# Editing an antibody against a Bacillus AMP-binding enzyme

The surface this antibody covered, on an AMP-binding enzyme from Bacillus, centered on an acidic helix flanked by hydrophobic side chains and lysine-rich stretches. Every structure and binding effect here was computed, and none was measured.

Target, possibly one domain of the enzyme: MYAGEIEDVLLGITGVIEAVVFSEKDENRGEIIRAVIVKEVSRELVDIQKECRQKLISYKQPRNWTVLSRLPKKPNGKVDKMKLRAKLLGNKLYNM

Starting antibody Fv: VH: QVQLQQSGPRLVRPSQTLSLTCAISGDSVSSSFRVWSWIRQSPSRGLEWLGRTSIFDRVYNYYAVSVKSRITVNPDTSRNQFTLQLNSVTPEDTALYYCARRDGESGSSWYFDYWGQGTLVTVSS VL: QSALTQPASVSGSPGQSITISCTGTSSDVGFHATVSWYQQHPDKAPKVLLYDTSDRPSGVSSRFSGSKSGNTASLTISGLQAEDQADYHCSSRARGPLLVFGGGTKLTVL

Folding the sequences together gives this model.
Amino acid sequence: MYAGEIEDVLLGITGVIEAVVFSEKDENRGEIIRAVIVKEVSRELVDIQKECRQKLISYKQPRNWTVLSRLPKKPNGKVDKMKLRAKLLGNKLYNM
Amino acid sequence: QVQLQQSGPRLVRPSQTLSLTCAISGDSVSSSFRVWSWIRQSPSRGLEWLGRTSIFDRVYNYYAVSVKSRITVNPDTSRNQFTLQLNSVTPEDTALYYCARRDGESGSSWYFDYWGQGTLVTVSS
Amino acid sequence: QSALTQPASVSGSPGQSITISCTGTSSDVGFHATVSWYQQHPDKAPKVLLYDTSDRPSGVSSRFSGSKSGNTASLTISGLQAEDQADYHCSSRARGPLLVFGGGTKLTVL
Repeated sequence: MYAGEIEDVLLGITGVIEAVVFSEKDENRGEIIRAVIVKEVSRELVDIQKECRQKLISYKQPRNWTVLSRLPKKPNGKVDKMKLRAKLLGNKLYNM
Repeated sequence: QVQLQQSGPRLVRPSQTLSLTCAISGDSVSSSFRVWSWIRQSPSRGLEWLGRTSIFDRVYNYYAVSVKSRITVNPDTSRNQFTLQLNSVTPEDTALYYCARRDGESGSSWYFDYWGQGTLVTVSS
Repeated sequence: QSALTQPASVSGSPGQSITISCTGTSSDVGFHATVSWYQQHPDKAPKVLLYDTSDRPSGVSSRFSGSKSGNTASLTISGLQAEDQADYHCSSRARGPLLVFGGGTKLTVL
């Protein structure tokens, strides 16, 4: 359980359409924050990351970033975090 | 039981600053799992969300575009309250002002579960 | 100016079902955003009826139901009662972490 304020900060950055964060294990750091965003096509990820660094204190910064064209949704319109986590695991397998 | 108790002047002159206070009981303004908002209502515009404050690792504030240049919302942890300041008011700022709470946990639903009683503020010479 | 459009008024007779719409634009209310609904009686603060488009808080009658299709959310009140005469407001996220309300709908029970 953690505050949704990181997601709200990301949503406040120009060009970010949707944002979800969650923690994941990292062999070097223990646990890190992954940001999963949907962004406007014309907005560069590096510029979004730069704005994020300016708005969050350093240990709250997302270390890993995933850009998707859309997020999986439940019938009521909320992000389906279980499907999202499963999708991200599948992407890791393809990239190994 | 959570209660939001509003206070502040009911008459403000044009060009002055409108200041309202929302005192919280049964909860804490410093809770990192809560978002504290101001909303106003007028016959011509209906309900209008003005802005919000929350405390996580620092204070985070967001404001509606229509008032962004004139509004400040501040938490006050020592008194367990939060305030609204709206600068340079005109008669168009005459409205019924509410404070309200929203859940701020990650993945939470976006609705206001507790509201203050409302303060009718008139902006007039 | 509201990013969510509601009809100014609707009416119905006791026992009927009525539906109140709430329509956003794709640029203001994301096509994936959820909607909340509030009931407001005269001289009272709004009270939440539905959140996450269709979910009822504890204590809200099952006569109130909600749905969304595209950019239009609907509040349906079945078995209309005199006490349902009130103003109804929808709300959703605007762009980013901001919130917006619809213009409100006055329901008259005939």

Numbering runs sequentially along each chain. Antibody residues are labeled heavy or light, and all others belong to the target. Each step edited the baseline, the best design up to that point.

## Step 1: CDR-H2 and CDR-L3

Heavy Ser54Leu/light Arg95Lys made the antibody superior to the start in predicted binding. Heavy 54 traded a hydrogen bond to Glu5 for glancing contact with Glu5 and Asp8, while light 95 traded a salt bridge with Glu40 for packing against Ile17. Nearby, heavy Phe33 gained contacts with Glu5. Neither edit could be credited alone, and both entered the baseline.

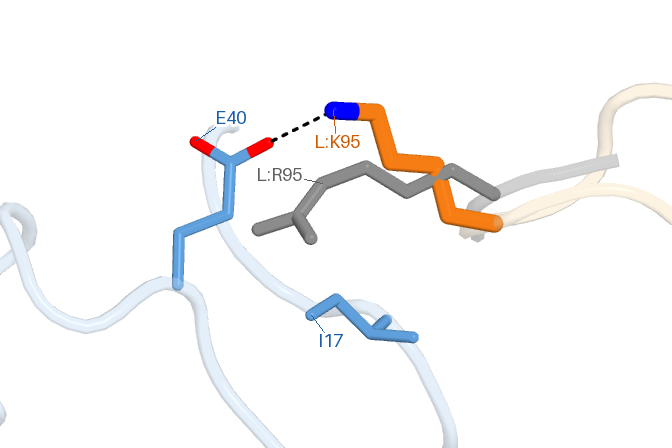
Light Arg95Lys, with the old side chain (gray) overlaid on the pose of the new (orange), beside target Ile17 and Glu40 (blue). Each close-up shows one of several predicted models, with close polar atoms joined by dashes; the description keeps to bonds found in a majority of the models.

## Step 2: CDR-L3

Calculations indicated that light Arg93Ala strongly disfavored complex formation. The arginine had formed a salt bridge with Glu18, and the variant could not be placed reliably on the target. That charge pair was probably an anchor.

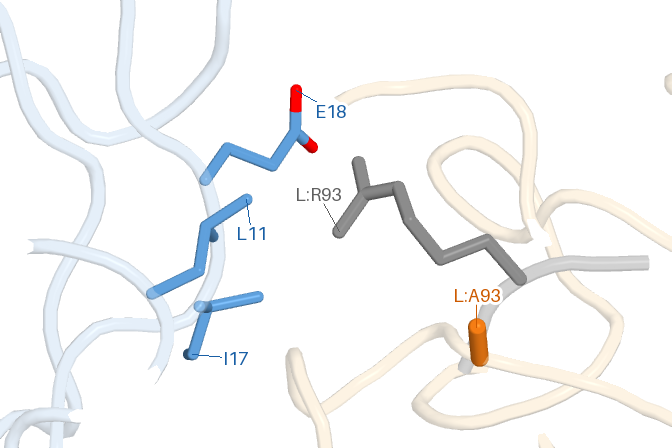
Light Arg93Ala beside target Leu11, Ile17 and Glu18.

## Step 3: CDR-H2

After heavy Phe56Tyr/Tyr60Phe, predicted affinity fell. Heavy 56 lost contact with Leu56. Heavy 60 still lay against Val9 and Lys55 but, lacking its hydroxyl, no longer hydrogen-bonded to the Lys55 backbone.

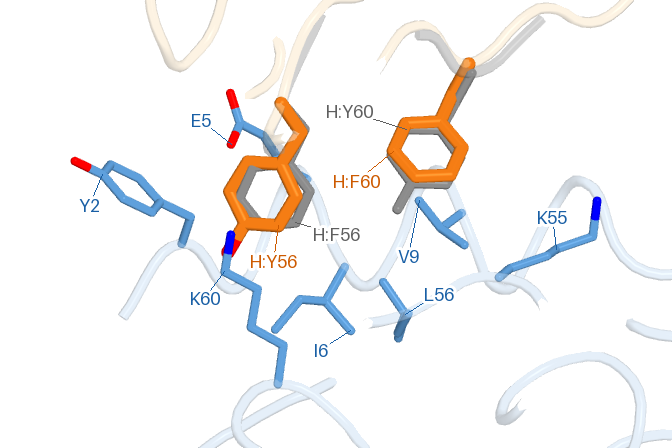
Heavy Phe56Tyr/Tyr60Phe with target Val9, Lys55 and Leu56.

## Step 4: CDR-H2 and CDR-L3

Consider heavy Asp57Glu/light Arg93Phe, which greatly worsened modelled binding and left no dependable pose. Heavy Asp57 had rested against Ile57 and Lys60. Glutamate kept its charge, so the likelier cause was phenylalanine's inability to form the Glu18 salt bridge.

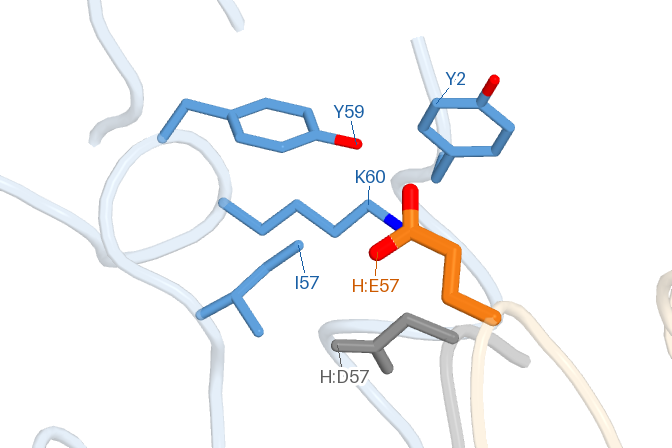
Heavy Asp57Glu, overlaid on the earlier pose, near target Ile57 and Lys60.

## Step 5: CDR-L3

Light Gly96Leu made the antibody far inferior to the baseline in predicted binding. The glycine had shared a backbone-to-backbone hydrogen bond with Ile17, and no convincing complex emerged without it. So close an approach may leave little room for a side chain.

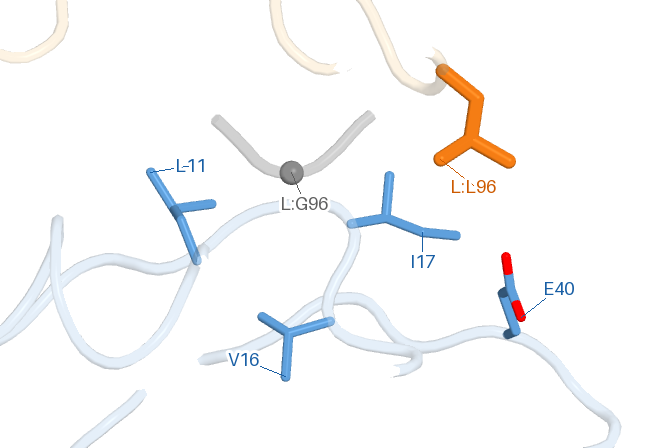
Light Gly96Leu, overlaid on the earlier pose, near target Val16 and Ile17.

## Step 6: CDR-L3

Light Arg93Tyr/Gly96Arg was calculated to disfavor the complex heavily, leaving its geometry uncertain. The edits replaced the partners of both Glu18 and the Ile17 backbone, each already sensitive when changed alone.

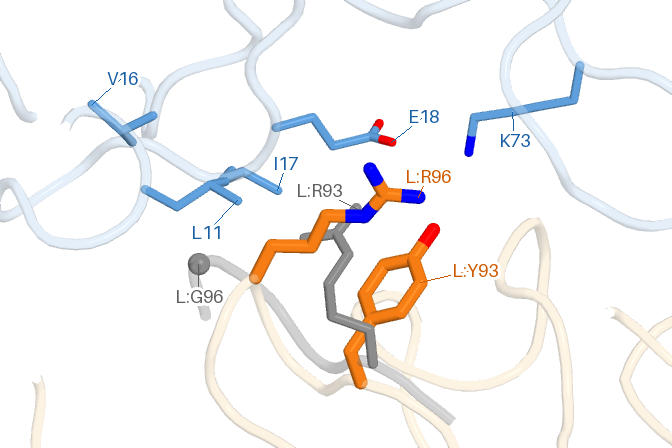
Light Arg93Tyr/Gly96Arg, overlaid on the earlier pose, near target Ile17 and Glu18.

## Step 7: CDR-H3 and CDR-L3

With heavy Trp110Met/light Arg93Met, expected affinity dropped sharply, and no reliable pose remained. Heavy Trp110 had covered Asp8 and Leu11. Methionine offered neither its broad ring nor a charge for Glu18, though the ring's importance was not isolated.

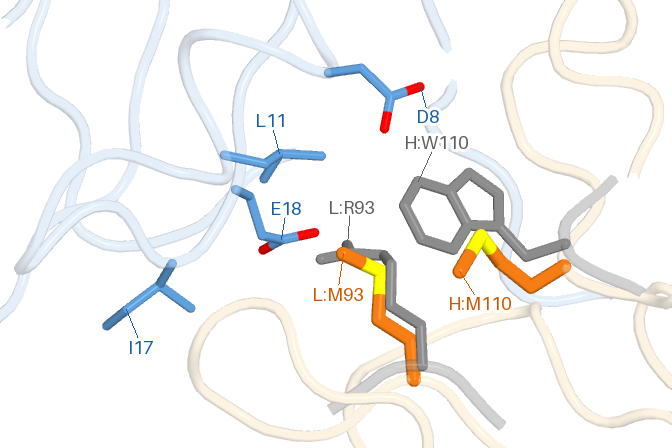
Heavy Trp110Met/light Arg93Met, overlaid on the earlier pose, near target Asp8, Leu11 and Glu18.

## Step 8: CDR-H2 and CDR-L1

Take heavy Tyr60Gly/light Thr34Ile, which made predicted binding much worse and the placement unclear. Glycine removed the side chain lying against Val9 and Lys55, while isoleucine added bulk where light Thr34 had met Gly77 and Lys78. Either could have been responsible.

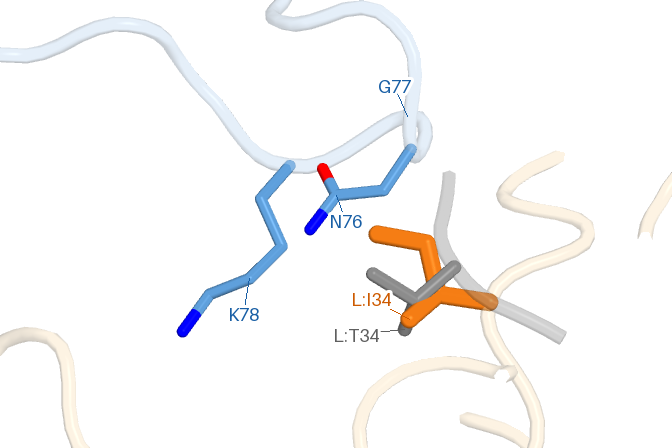
Light Thr34Ile beside target Asn76, Gly77 and Lys78.

## Step 9: CDR-H3 and CDR-L3

Heavy Ser106Thr/light Arg93Phe left modelled binding far below the baseline, with no trustworthy pose. Heavy Ser106 had hydrogen-bonded to Glu7 and Lys81. Threonine retained a hydroxyl, and losing the Glu18 salt bridge may have been enough to explain the result.

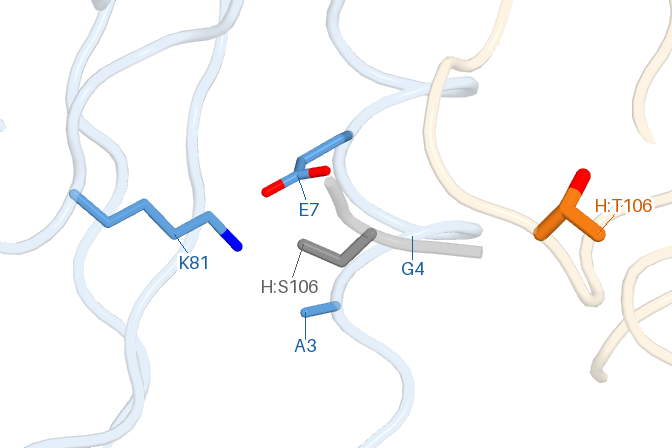
Heavy Ser106Thr, overlaid on the earlier pose, near target Glu7 and Lys81.

## Step 10: CDR-H2

Calculations indicated that heavy Phe56Tyr alone disfavored complex formation. Both rings touched Tyr2, Glu5, Ile6, Leu56 and Lys60, so the contacts did not explain the loss. Burying a hydroxyl in this partly hydrophobic site may have been costly.

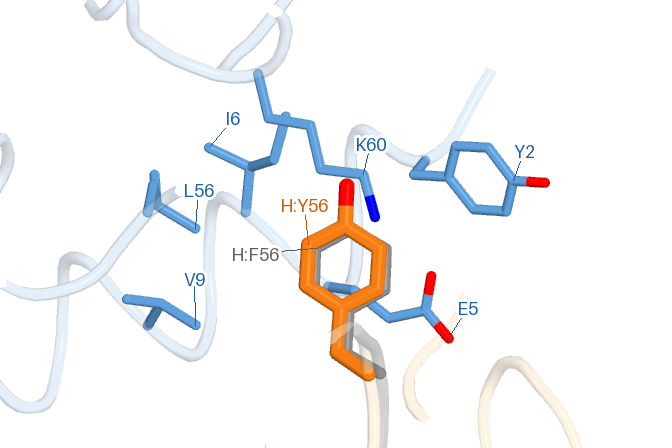
Heavy Phe56Tyr among target Tyr2, Ile6, Leu56 and Lys60.

## Step 11: CDR-L1

After light His32Tyr, predicted affinity improved. The backbone hydrogen bond to Lys73 persisted, and the larger ring also reached Ile17 and Glu18, plausibly filling out the interface. This edit joined the baseline.

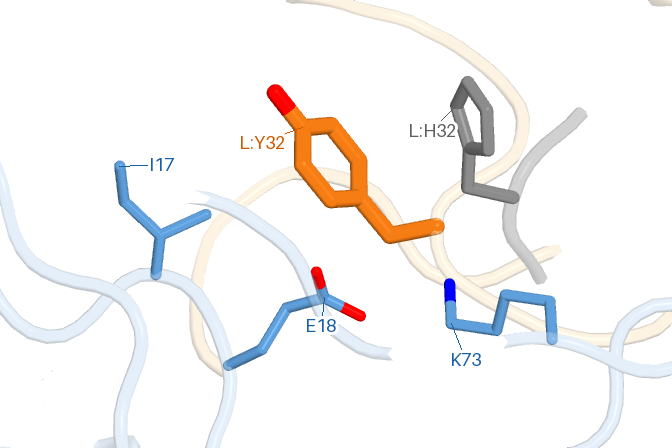
Light His32Tyr, with the old antibody overlaid on the new pose, near target Ile17, Glu18 and Lys73.

## Step 12: CDR-L3

Consider light Lys95Gly, which greatly worsened computed binding. In the current baseline, the lysine both lay against Ile17 and formed a salt bridge with Glu40. Glycine held neither contact, suggesting that a long, positive side chain suited this spot.

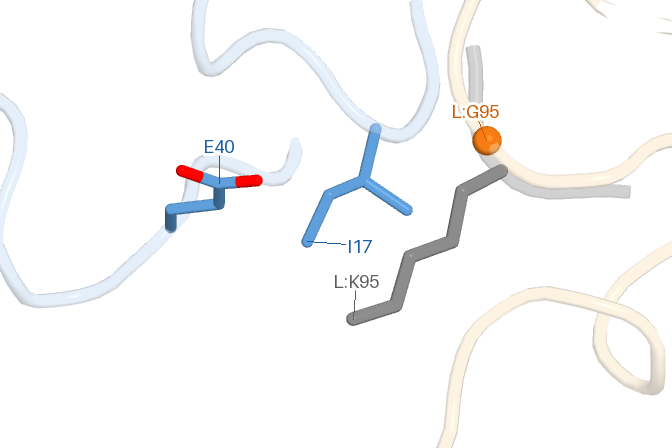
Light Lys95Gly beside target Ile17 and Glu40.

## Step 13: CDR-H1 and CDR-H3

Heavy Ser31Asn/Ser108Asp made the antibody far inferior in predicted binding. Heavy 31 had no lasting target contact either way. Heavy 108 exchanged a hydrogen bond to the Gly77 backbone for one to the Val79 backbone and a salt bridge with Lys78. However, heavy Ser106 lost Ala3 and Glu7, so the new charge pair may have cost grip on the helix.

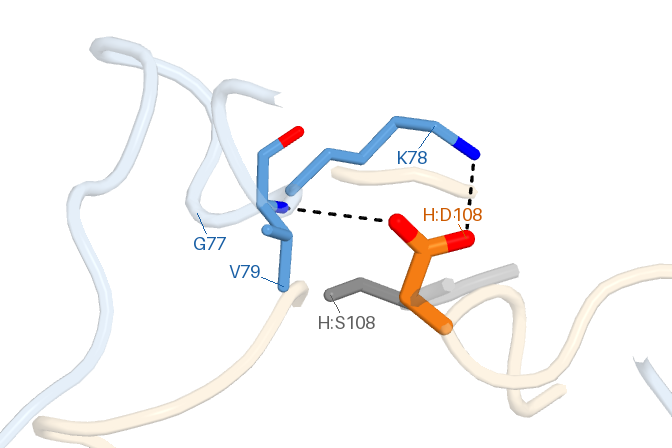
Heavy Ser108Asp beside target Gly77, Lys78 and Val79.

## Step 14: CDR-H3

Heavy Gly107Asn/Ser109Asp was calculated to disfavor the complex strongly. Heavy 107 gave up its backbone hydrogen bond to Glu7 for contacts with Lys78, Val79 and Lys81, while heavy 109 never consistently touched the target. The contacts left the cause unclear, though the loop may have needed glycine's flexibility.

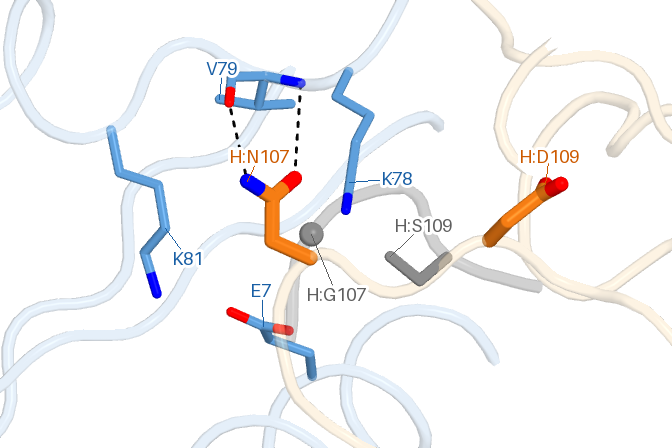
Heavy Gly107Asn/Ser109Asp with target Glu7, Lys78, Val79 and Lys81.

## Step 15: CDR-H2 and CDR-L1

After heavy Phe56Gly/light Thr34Tyr, expected affinity was much reduced. Without its ring, heavy 56 merely grazed Glu5, and light 34 kept Lys78 but lost Gly77. Heavy Asp57 also came close to Glu5, possibly adding charge repulsion to the lost packing.

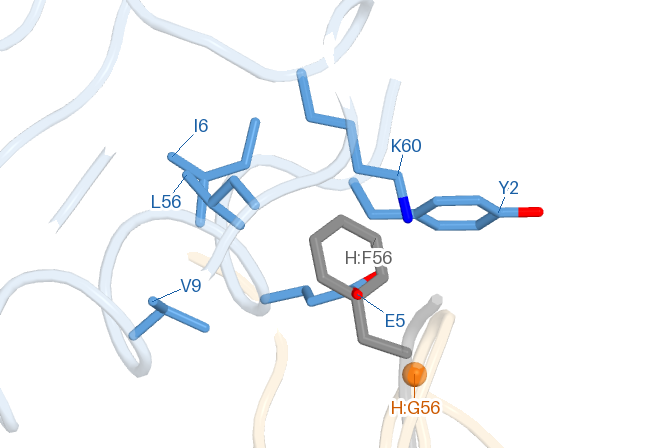
Heavy Phe56Gly among target Tyr2, Glu5, Ile6 and Leu56.

## Step 16: CDR-H1 and CDR-H2

Take heavy Phe33Met/Asp57Tyr, which left predicted binding about the same. Heavy 33 largely released Glu5, but heavy Ser32 gained a hydrogen bond and packing there, perhaps compensating. Heavy 57 stayed against Ile57 and Lys60 without its hydrogen bond to the Ile57 backbone. Neither edit was kept.

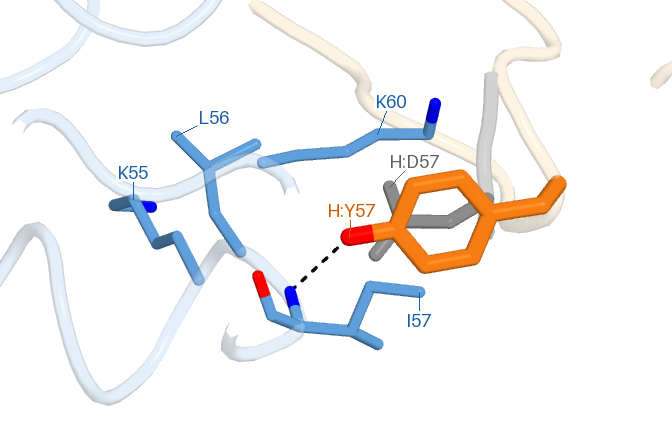
Heavy Asp57Tyr beside target Ile57 and Lys60.

## Step 17: CDR-H3

Heavy Arg102Asn put modelled binding far below the baseline. The shorter, neutral side chain lost the salt bridge with Asp8. Heavy Arg52 and heavy Ser106 also shed helix contacts, suggesting that this charge pair helped seat the surrounding interface.

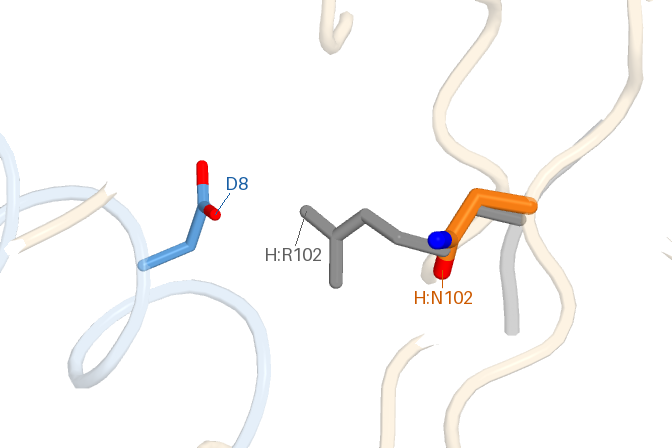
Heavy Arg102Asn beside target Asp8.

## Step 18: CDR-H1 and CDR-H2

Calculations indicated that heavy Phe33Lys/Asp57Gly favored complex formation. Heavy 33 stayed against Glu5 and replaced its backbone hydrogen bond with a salt bridge, while heavy Ser32 also engaged Glu5. Heavy Gly57 let go of Ile57 and only brushed Lys60. Adding a positive charge and removing a negative one plausibly suited the acidic helix, but neither edit was tested alone. Both were kept.

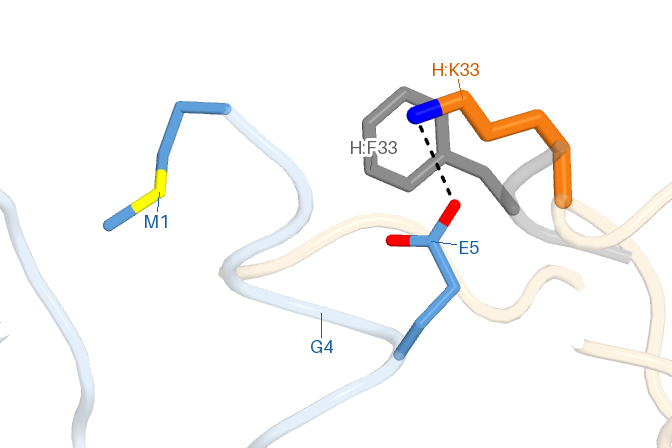
Heavy Phe33Lys beside target Met1, Gly4 and Glu5.

## What this target wants

The best design combined heavy Phe33Lys/Ser54Leu/Asp57Gly with light His32Tyr/Arg95Lys and was predicted to bind far better than the start.

Final sequence: VH: QVQLQQSGPRLVRPSQTLSLTCAISGDSVSSSKRVWSWIRQSPSRGLEWLGRTLIFGRVYNYYAVSVKSRITVNPDTSRNQFTLQLNSVTPEDTALYYCARRDGESGSSWYFDYWGQGTLVTVSS VL: QSALTQPASVSGSPGQSITISCTGTSSDVGFYATVSWYQQHPDKAPKVLLYDTSDRPSGVSSRFSGSKSGNTASLTISGLQAEDQADYHCSSRAKGPLLVFGGGTKLTVL

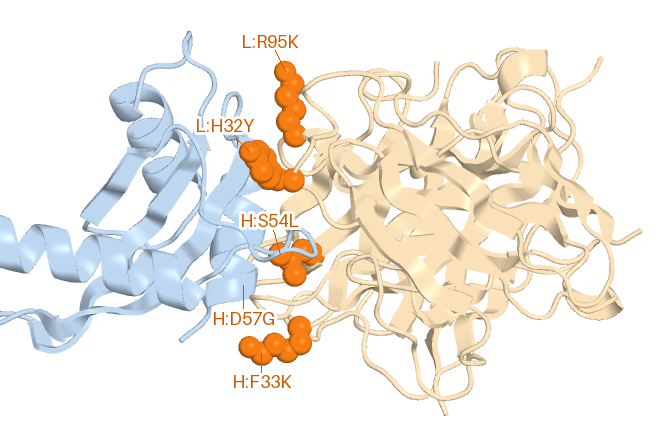
The final complex, with the target pale blue, the antibody pale orange and side chains that differ from the start as orange spheres.

The predictions favored long, positive side chains facing the target's acids: heavy Arg102 at Asp8, light Arg93 at Glu18 and light Lys95 at Glu40. Single edits supported each, while heavy Lys33 at Glu5 fitted the pattern as part of a pair.

They also favored phenylalanine at heavy 56, against Ile6 and Leu56, tyrosine at light 32, and glycine at light 96, where the backbones met. Paired edits gave less direct support for keeping heavy Tyr60, light Thr34 and the small residues at the tip of CDR-H3. Heavy 33 and 57 accepted more varied chemistry.

The changes to avoid, by these predictions, were neutralizing the positive anchors, crowding light 96, and removing or hydroxylating the ring at heavy 56. Both variants that added aspartate to the CDR-H3 tip also fared poorly, even the one that gained a salt bridge.